# Reading a minibinder interface on a Fusobacterium protein

Target, a pyridoxamine 5'-phosphate oxidase-like domain-containing protein from Fusobacterium: MDLLKEFHKIMEEQSDIALATSVNDIPNVRIVSFYFCSDENILYFGTFKDEVKTKEFEKNNKVSFTTIPKESEEFARTNCGIVKKSNLPMSDFKQVICEKVPGYKEIIDNFEEKLVLYEISFKEVAITINYDEYKIVL

Starting minibinder, 86 residues: DEEIERLFKSIIQDFQKLMAEREEIRERRARRGSSGRSRGDEDREELSPAVRQFLKKLRELQKKFGDSPSKEIRKFIQLFVRMLFG

Folding the sequences together gives this model.
């Protein structure tokens, strides 16, 4: 089994994560839709500027996530994510996210100037496949 | 379907209006200077009544069309709400 290929398959096929933050030991969590770049091992997501989550990222850039499967039991999770604003042009993000996530085109087309892009990088990930867990160092 | 497309455009227009009103409030506060200790609760609380009324409108429309609005409309609304409230 090629664990890196299985990880990339999960990240390509799934489109939502539960993204956890913490500020002063108080956790918070929400769902975001994402694009994952397998060549970089970087997760991208967009959100509105000046919201609760963006202020949390500024105070503490350490995050955790799990993907949210819809049809399978397979998922990926990490507790060592680092979130930062992305310099990826919105036009590049649009090309990749709109095919993956229905309805995202209308978000970008109508609210682009209110959006900010974030990246999550992480040194390791745990994947669950066929009821077994595997750890991958990236 | 023309009816679904009209609904989608109407929802987008409502979101644009709500976001424009929110941005105007934020700009007005910035021009007065940062004398207050804003914790961001003002933005959420002021949007909450307007967003709540808009969500009430969406629920009424969904009841009229049953439980099956188009996948694109449902996902758009889901994305917008997740970006705004998370």
């Amino acid at each position: 089994m090629d664990l890196l290929k299985e990880f990339h398959k999960i990240m390509e096929e799934q489109s939502d994560i539960a993204l956890a933050t913490s500020v002063n030991d108080i956790p918070n969590v929400r769902i975001v839709s994402f694009y994952f770049c397998s060549d970089e091992n970087i997760l991208y997501f967009g959100t509105f500027k000046d919201e609760v989550k963006t202020k949390e990222f500024e105070k503490n850039n350490k995050v955790s996530f799990t993907t949210i499967p819809k049809e399978s039991e397979e998922f990926a999770r990490t507790n060592c994510g680092i979130v930062k604003k992305s310099n990826l042009p919105m036009s590049d993000f649009k090309q990749v996210i709109c095919e993956k996530v229905p309805g995202y085109k209308e978000i970008i087309d109508n609210f682009e100037e209110k959006l900010v892009l974030y990246e999550i990088s992480f040194k390791e990930v745990a994947i669950t496949i066929n009821y077994d867990e595997y750890k991958i160092v990236l | 379907d023309e009816e679904i497309e009209r609904l989608f455009k109407s929802i987008i227009q409502d979101f644009q209006k709500l976001m424009a009103e929110r941005e105007e409030i934020r700009e007005r506060r910035a021009r007065r200077g940062s004398s207050g200790r804003s914790r961001g609760d003002e933005d959420r609380e002021e949007l909450s009544p307007a967003v709540r009324q808009f969500l009430k409108k969406l629920r009424e429309l969904q009841k009229k069309f049953g439980d099956s609005p188009s996948k694109e409309i449902r996902k758009f609304i889901q994305l917008f709400v997740r970006m705004l409230f998370g």

The site combines a helical stretch of the target (Tyr104, Ile107, Phe111), neighboring strands (Asp16, Ile31, Ser33, Phe48) and a loop (Val101 to Gly103). The binder meets it with helices 1 and 4. Every structure and binding outcome here is a computer prediction, not a measurement.

Each mutant carries replacements in the binder and is compared with the current lead, initially the starting design.

## Helices 1 and 4 against the target

Problem: Is predicted binding lower or higher after E23M, E72Q, K75Y and F76D?

Solution: Lower, so the lead stands. Binder Phe76 rests on target Glu106, Ile107 and Phe111, whereas Asp76 offers only a hydrogen bond to the target's Gly103 backbone. The binder shifts, with Met23 reaching target Phe48 and Lys114, Gln72 touching target Pro102, and Tyr75 moving to target Lys70. Exchanging a ring for a charge beside nonpolar residues is a plausible cause.

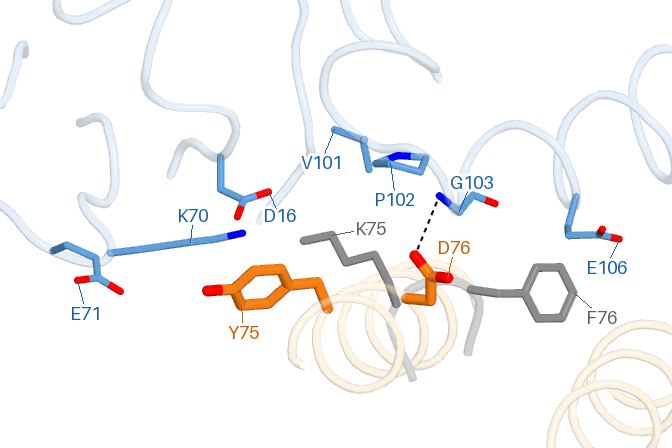
F76D and K75Y near target Lys70, Pro102, Gly103 and Glu106, with old side chains gray, new ones orange and target residues blue. The close-ups each come from a single predicted structure, whose polar contacts are dashed; the discussion ignores those that don't recur across predictions.

Problem: Would a mutant with M19L and R82Q outcompete the current lead?

Solution: Plausibly not; the two are predicted to be evenly matched, and the lead stays. Binder Leu19 covers target Phe48, Phe111 and Lys114 just as methionine does. Binder Gln82 keeps arginine's contact with target Ile31 but gives up its salt bridge to target Asp16, which suggests that this charge pair is dispensable.

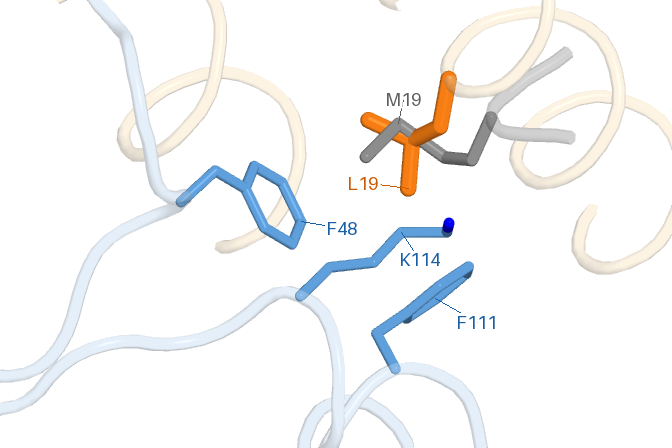
M19L beside target Phe48, Phe111 and Lys114.

Problem: Are Q16K, M19I, R22L and L79K together neutral for binding?

Solution: No, they are predicted to be severely detrimental and are dropped. The mutant has no reliable bound arrangement to inspect. In the lead, binder Gln16 and Met19 touch target Phe111, Arg22 pairs with target Glu51, and Leu79 nestles among target Val101, Gly103, Tyr104 and Ile107. Burying lysine in that last pocket is probably costly, though the other replacements may contribute.

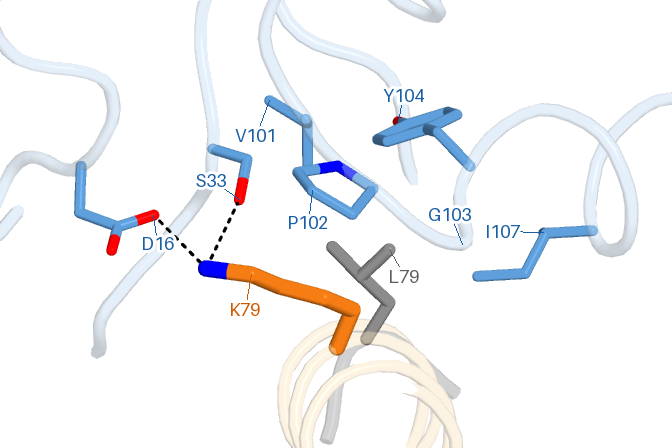
L79K with target Val101, Gly103, Tyr104 and Ile107.

## The rim around target Asp16 and Asn110

Problem: Were the binder to carry F15L, Q16K, R26L and R82Q, how would it fare?

Solution: Likely better, by prediction, and this mutant becomes the current lead. Binder Lys16 touches target Asn110 as well as Phe111, while the smaller Leu15 only grazes Phe111. Leu26, replacing a marginal arginine, has no persistent partner. Gln82 again loses the bridge to target Asp16, and binder Lys75 gains a hydrogen bond to target Ser33. The improvement cannot be assigned to any one replacement.

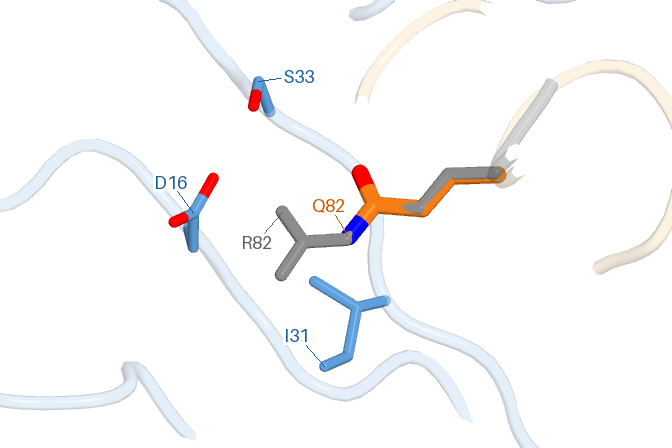
R82Q near target Asp16, Ile31 and Ser33.

Problem: Is a mutant with F8Y, I12V and K75A a tighter or a looser binder?

Solution: Tighter in the model, so all three carry forward. Binder Tyr8 still lies on target Glu106, and its added hydroxyl permits a hydrogen bond to target Asn110, which Val12 touches as isoleucine did. Ala75 retains target Pro102 but surrenders lysine's links to target Asp16, Ser33 and Val101. Binder Gln82 now hydrogen bonds to target Ser33 and the Ile31 backbone, perhaps because alanine leaves room, although backbone bonds to target Thr47 and Arg30 disappear.

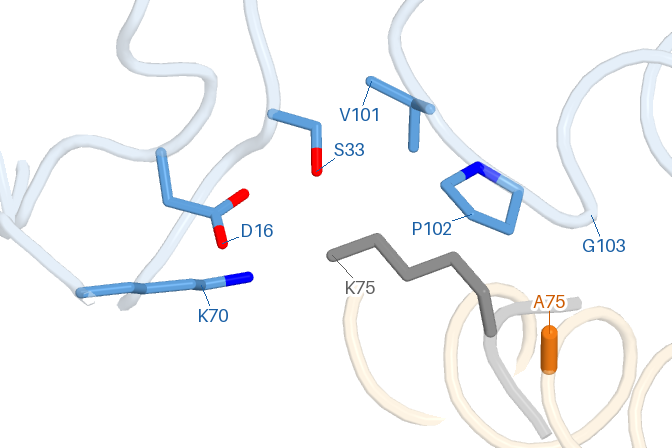
K75A near target Asp16, Ser33, Val101 and Pro102.

Problem: Do V12I, A75L and F76L lower or raise predicted binding?

Solution: They lower it and are not kept. Binder Leu76 reaches target Gly103, Glu106 and Ile107 but loses phenylalanine's contact with Phe111. Leu75 touches only target Pro102, like alanine, and Ile12 merely brushes target Asn110 and Glu106. Hydrogen bonds from binder Tyr8 to target Asn110 and binder Gln82 to target Ile31 also vanish. Being nonpolar may not suffice at position 76; the ring's reach seems useful.

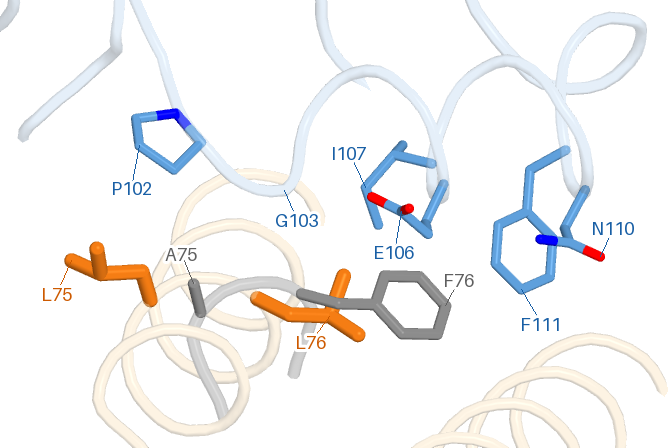
F76L and A75L with target Pro102, Ile107 and Phe111.

## The scaffold and the nonpolar center

Problem: Would a mutant with G36A and F54L outcompete the current lead?

Solution: Yes, the prediction is that it would, and it takes over as lead. Neither position, one in a loop and one in helix 3, holds onto the target before or after. Elsewhere, binder Leu26 meets target Glu51, binder Gly86 regains its backbone bond to target Arg30, and binder Met83 leaves target Thr47. An indirect effect through the fold is possible, but the contacts do not establish one.

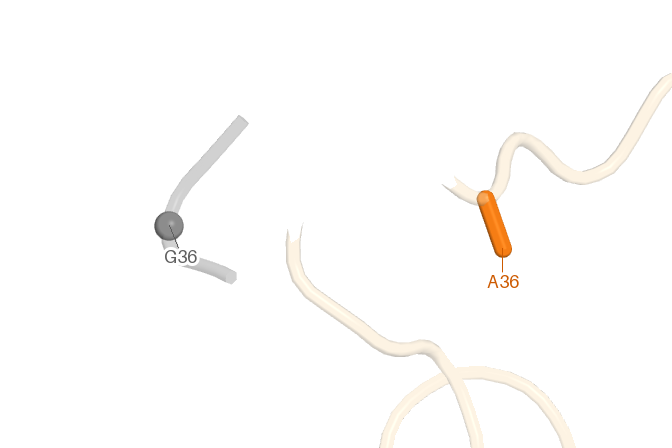
G36A, with the old binder laid onto the new pose and no target residue close enough to draw.

Problem: Is the pairing of M19L and I73F neutral for binding?

Solution: No, it is computed to be detrimental, and the lead holds. Binder Leu19 preserves the contacts with target Phe48, Phe111 and Lys114, and position 73 in helix 4 has no lasting target contact with either side chain. The interface does not explain the loss. Since M19L was tolerated earlier, the bulkier Phe73 may be disturbing the binder's own packing.

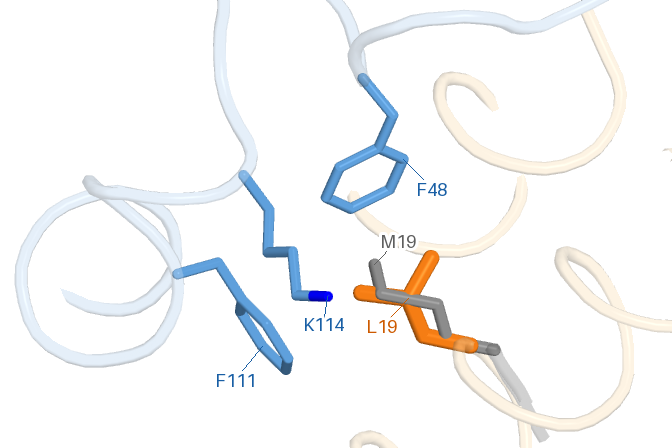
M19L against target Phe48, Phe111 and Lys114.

Problem: How would a binder carrying V12A, K16Y, F80D and L84E fare?

Solution: Far worse, by prediction; it yields no trustworthy complex and is set aside. In the lead, binder Val12 and Lys16 touch target Asn110 and Phe111, respectively. Binder Phe80 spans target Phe48, Ile107 and Phe111, and Leu84 also covers Phe48. Two carboxylates would shed water here with little compensation, a likely reason for the decline.

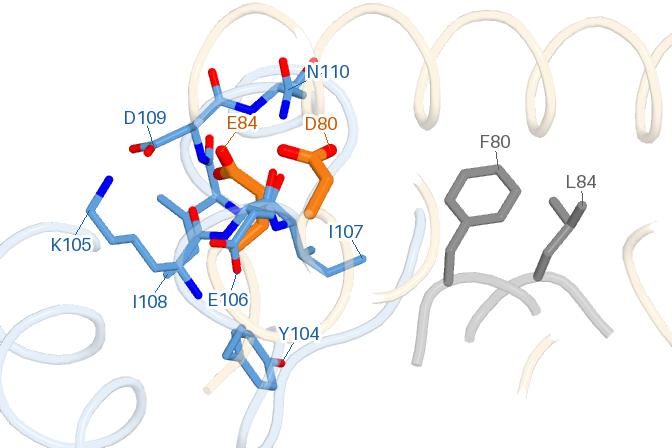
L84E and F80D, with the mutant laid onto the earlier design's pose, near target Tyr104, Ile107 and Asn110.

Problem: Do S48R and K71Q make a tighter or a looser binder?

Solution: Neither; predicted affinity roughly matches the lead, which is retained. Binder positions 48, in a loop, and 71, in helix 4, have no sustained target contact in either version. Both replacements stay polar and presumably remain comfortable in water.

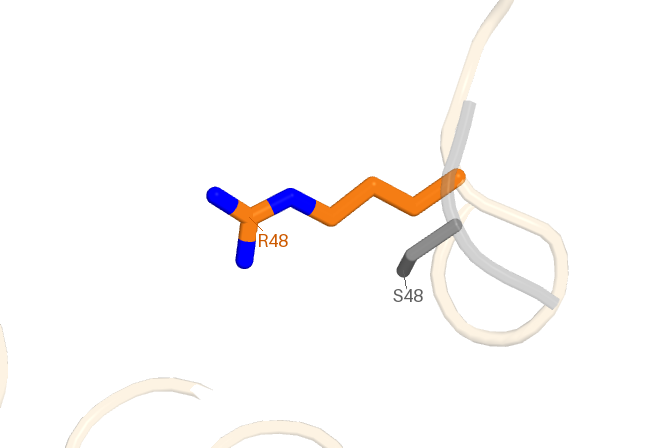
S48R, with no target residue close enough to draw.

## The Tyr104 pocket and the periphery

Problem: Is predicted binding lower or higher after L26Q and L79F?

Solution: Much lower, and the lead is unchanged. Binder Gln26 all but loses leucine's contact with target Glu51. Phe79 keeps target Val101, Gly103, Tyr104 and Ile107 and adds Ser33, but three neighboring interactions disappear: binder Ala75 with target Pro102, binder Phe76 with target Phe111, and binder Gln82's hydrogen bond with target Ser33. New polar links to target Glu51 and Glu106 do not compensate. The ring may be too large, wedging helix 4 away.

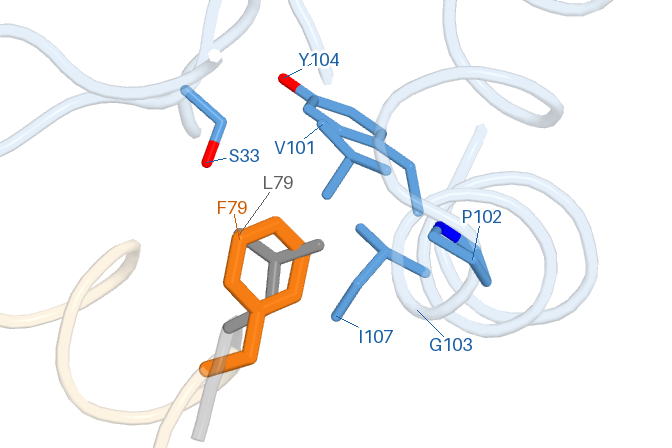
L79F among target Ser33, Val101, Gly103, Tyr104 and Ile107.

Problem: Would a mutant with G40I and Q62L outcompete the current lead?

Solution: No, it is predicted to lose, so neither is adopted. Binder Ile40 in helix 2 skims target Val52, where glycine had no regular partner, and position 62 in helix 3 stays out of contact. Binder Arg37 picks up target Ile26, and binder Met83 regains target Thr47. These added contacts leave the decline unexplained.

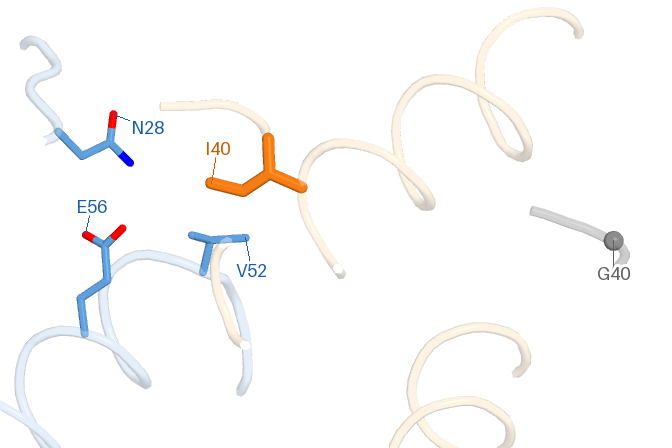
G40I, with the old binder laid onto the new pose, near target Asn28, Val52 and Glu56.

Problem: Are M19L and Q78D together neutral for binding?

Solution: Yes, essentially neutral in the model, and the lead remains. Binder Leu19 again reproduces methionine's contacts, while position 78 in helix 4 engages the target with neither side chain. Binder Met83 trades target Tyr104 for Thr47, and binder Leu15 settles on target Phe111. This strengthens the inference that position 19 accepts leucine.

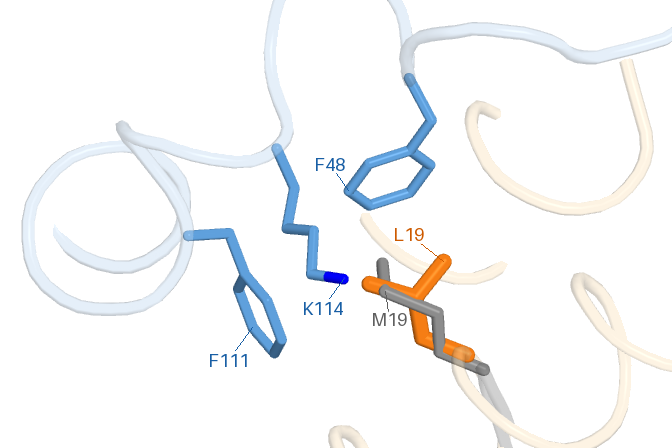
M19L next to target Phe48, Phe111 and Lys114.

## Helix 4 over target Phe48 and Phe111

Problem: Were the binder to carry K16E, A75L, F76M and M83A, how would it fare?

Solution: Far worse is the prediction, with no dependable docking, so the lead stays. Binder Met83 normally lies against target Phe48, Tyr104 and Ile107 and makes a backbone hydrogen bond with target Lys53. Alanine would probably leave a cavity. The mutant also alters both Lys16 and Phe76, which touch target Phe111, and enlarges Ala75 beside target Pro102, so the blame may be shared.

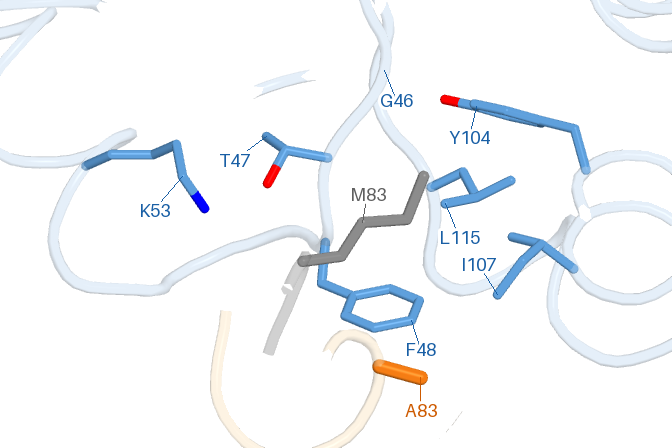
M83A, with the mutant laid onto the earlier design's pose, near target Phe48, Lys53, Tyr104 and Ile107.

Problem: Is a mutant with L26M, F80K, M83R and L84W tighter or looser?

Solution: Far looser, as predicted, and it is discarded. No credible bound geometry emerges. In the lead, binder Leu26 touches target Glu51, while Phe80, Met83 and Leu84 converge on target Phe48. Two positive charges probably suit this oily patch poorly, and tryptophan may crowd it.

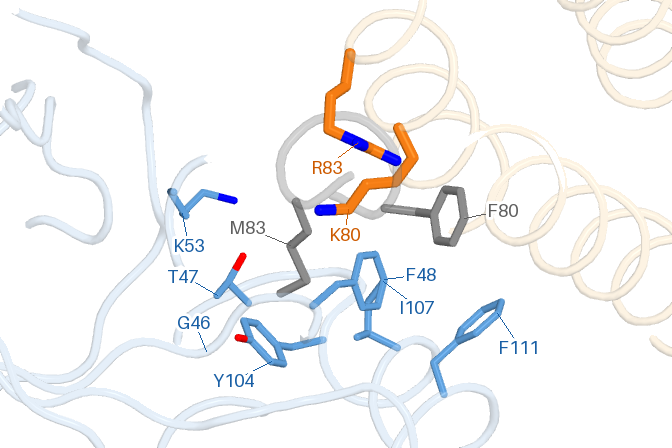
M83R and F80K, with the mutant laid onto the earlier design's pose, near target Phe48, Tyr104, Ile107 and Phe111.

Problem: Is predicted binding lower or higher after K16I, R22M, F76Y and L84Q?

Solution: Much lower, leaving the lead in place. Binder Ile16, Tyr76 and Gln84 touch the same target residues as their predecessors. Met22 loses arginine's faint contact with target Val52, and binder Leu26 leaves target Glu51. Such modest changes do not explain the drop, though a hydroxyl near target Ile107 and Phe111 and an amide on target Phe48 could be costly to bury.

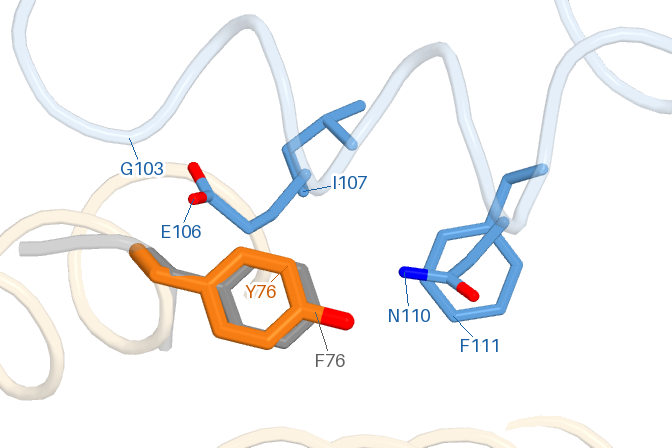
F76Y beside target Glu106, Ile107 and Phe111.

## The whole interface

The best design is the lead reached with G36A and F54L. It also carries F8Y, I12V, F15L, Q16K, R26L, K75A and R82Q, and is predicted to bind far better than the starting design, with a confidently modelled interface.

Final sequence: DEEIERLYKSIVQDLKKLMAEREEILERRARRGSSARSRGDEDREELSPAVRQLLKKLRELQKKFGDSPSKEIRAFIQLFVQMLFG

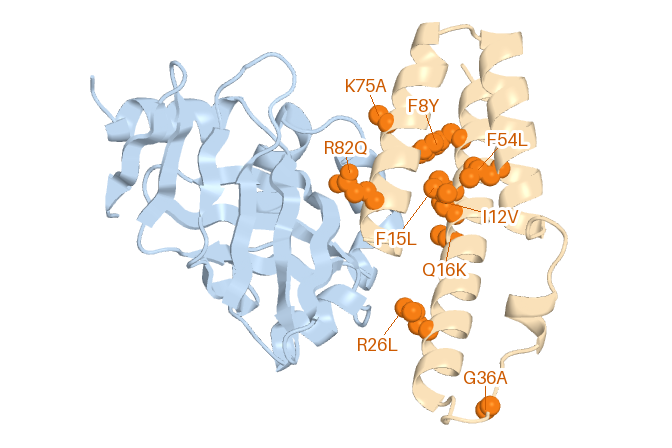
The whole final complex, target pale blue and binder pale orange, with side chains that differ from the start as orange spheres.

The predictions favor a nonpolar center on helix 4: binder Phe76 and Phe80 over target Ile107 and Phe111, Leu79 and Met83 by target Tyr104, and Leu84 on target Phe48. Methionine or leucine at binder position 19 completes it from helix 1.

At the rim, they favor binder Tyr8 and Gln82 as hydrogen-bond partners for target Asn110 and Ser33, compact Val12 and Ala75, and Lys16 along target Phe111. Binder Glu23 pairs with target Lys114, and Leu26 rests on target Glu51. A salt bridge to target Asp16 appears unnecessary.

Most of these preferences are inferred from grouped replacements. Taken together, the predictions argue against charged or polar groups in the center, an aromatic ring at position 79, and smaller side chains at positions 76 and 83.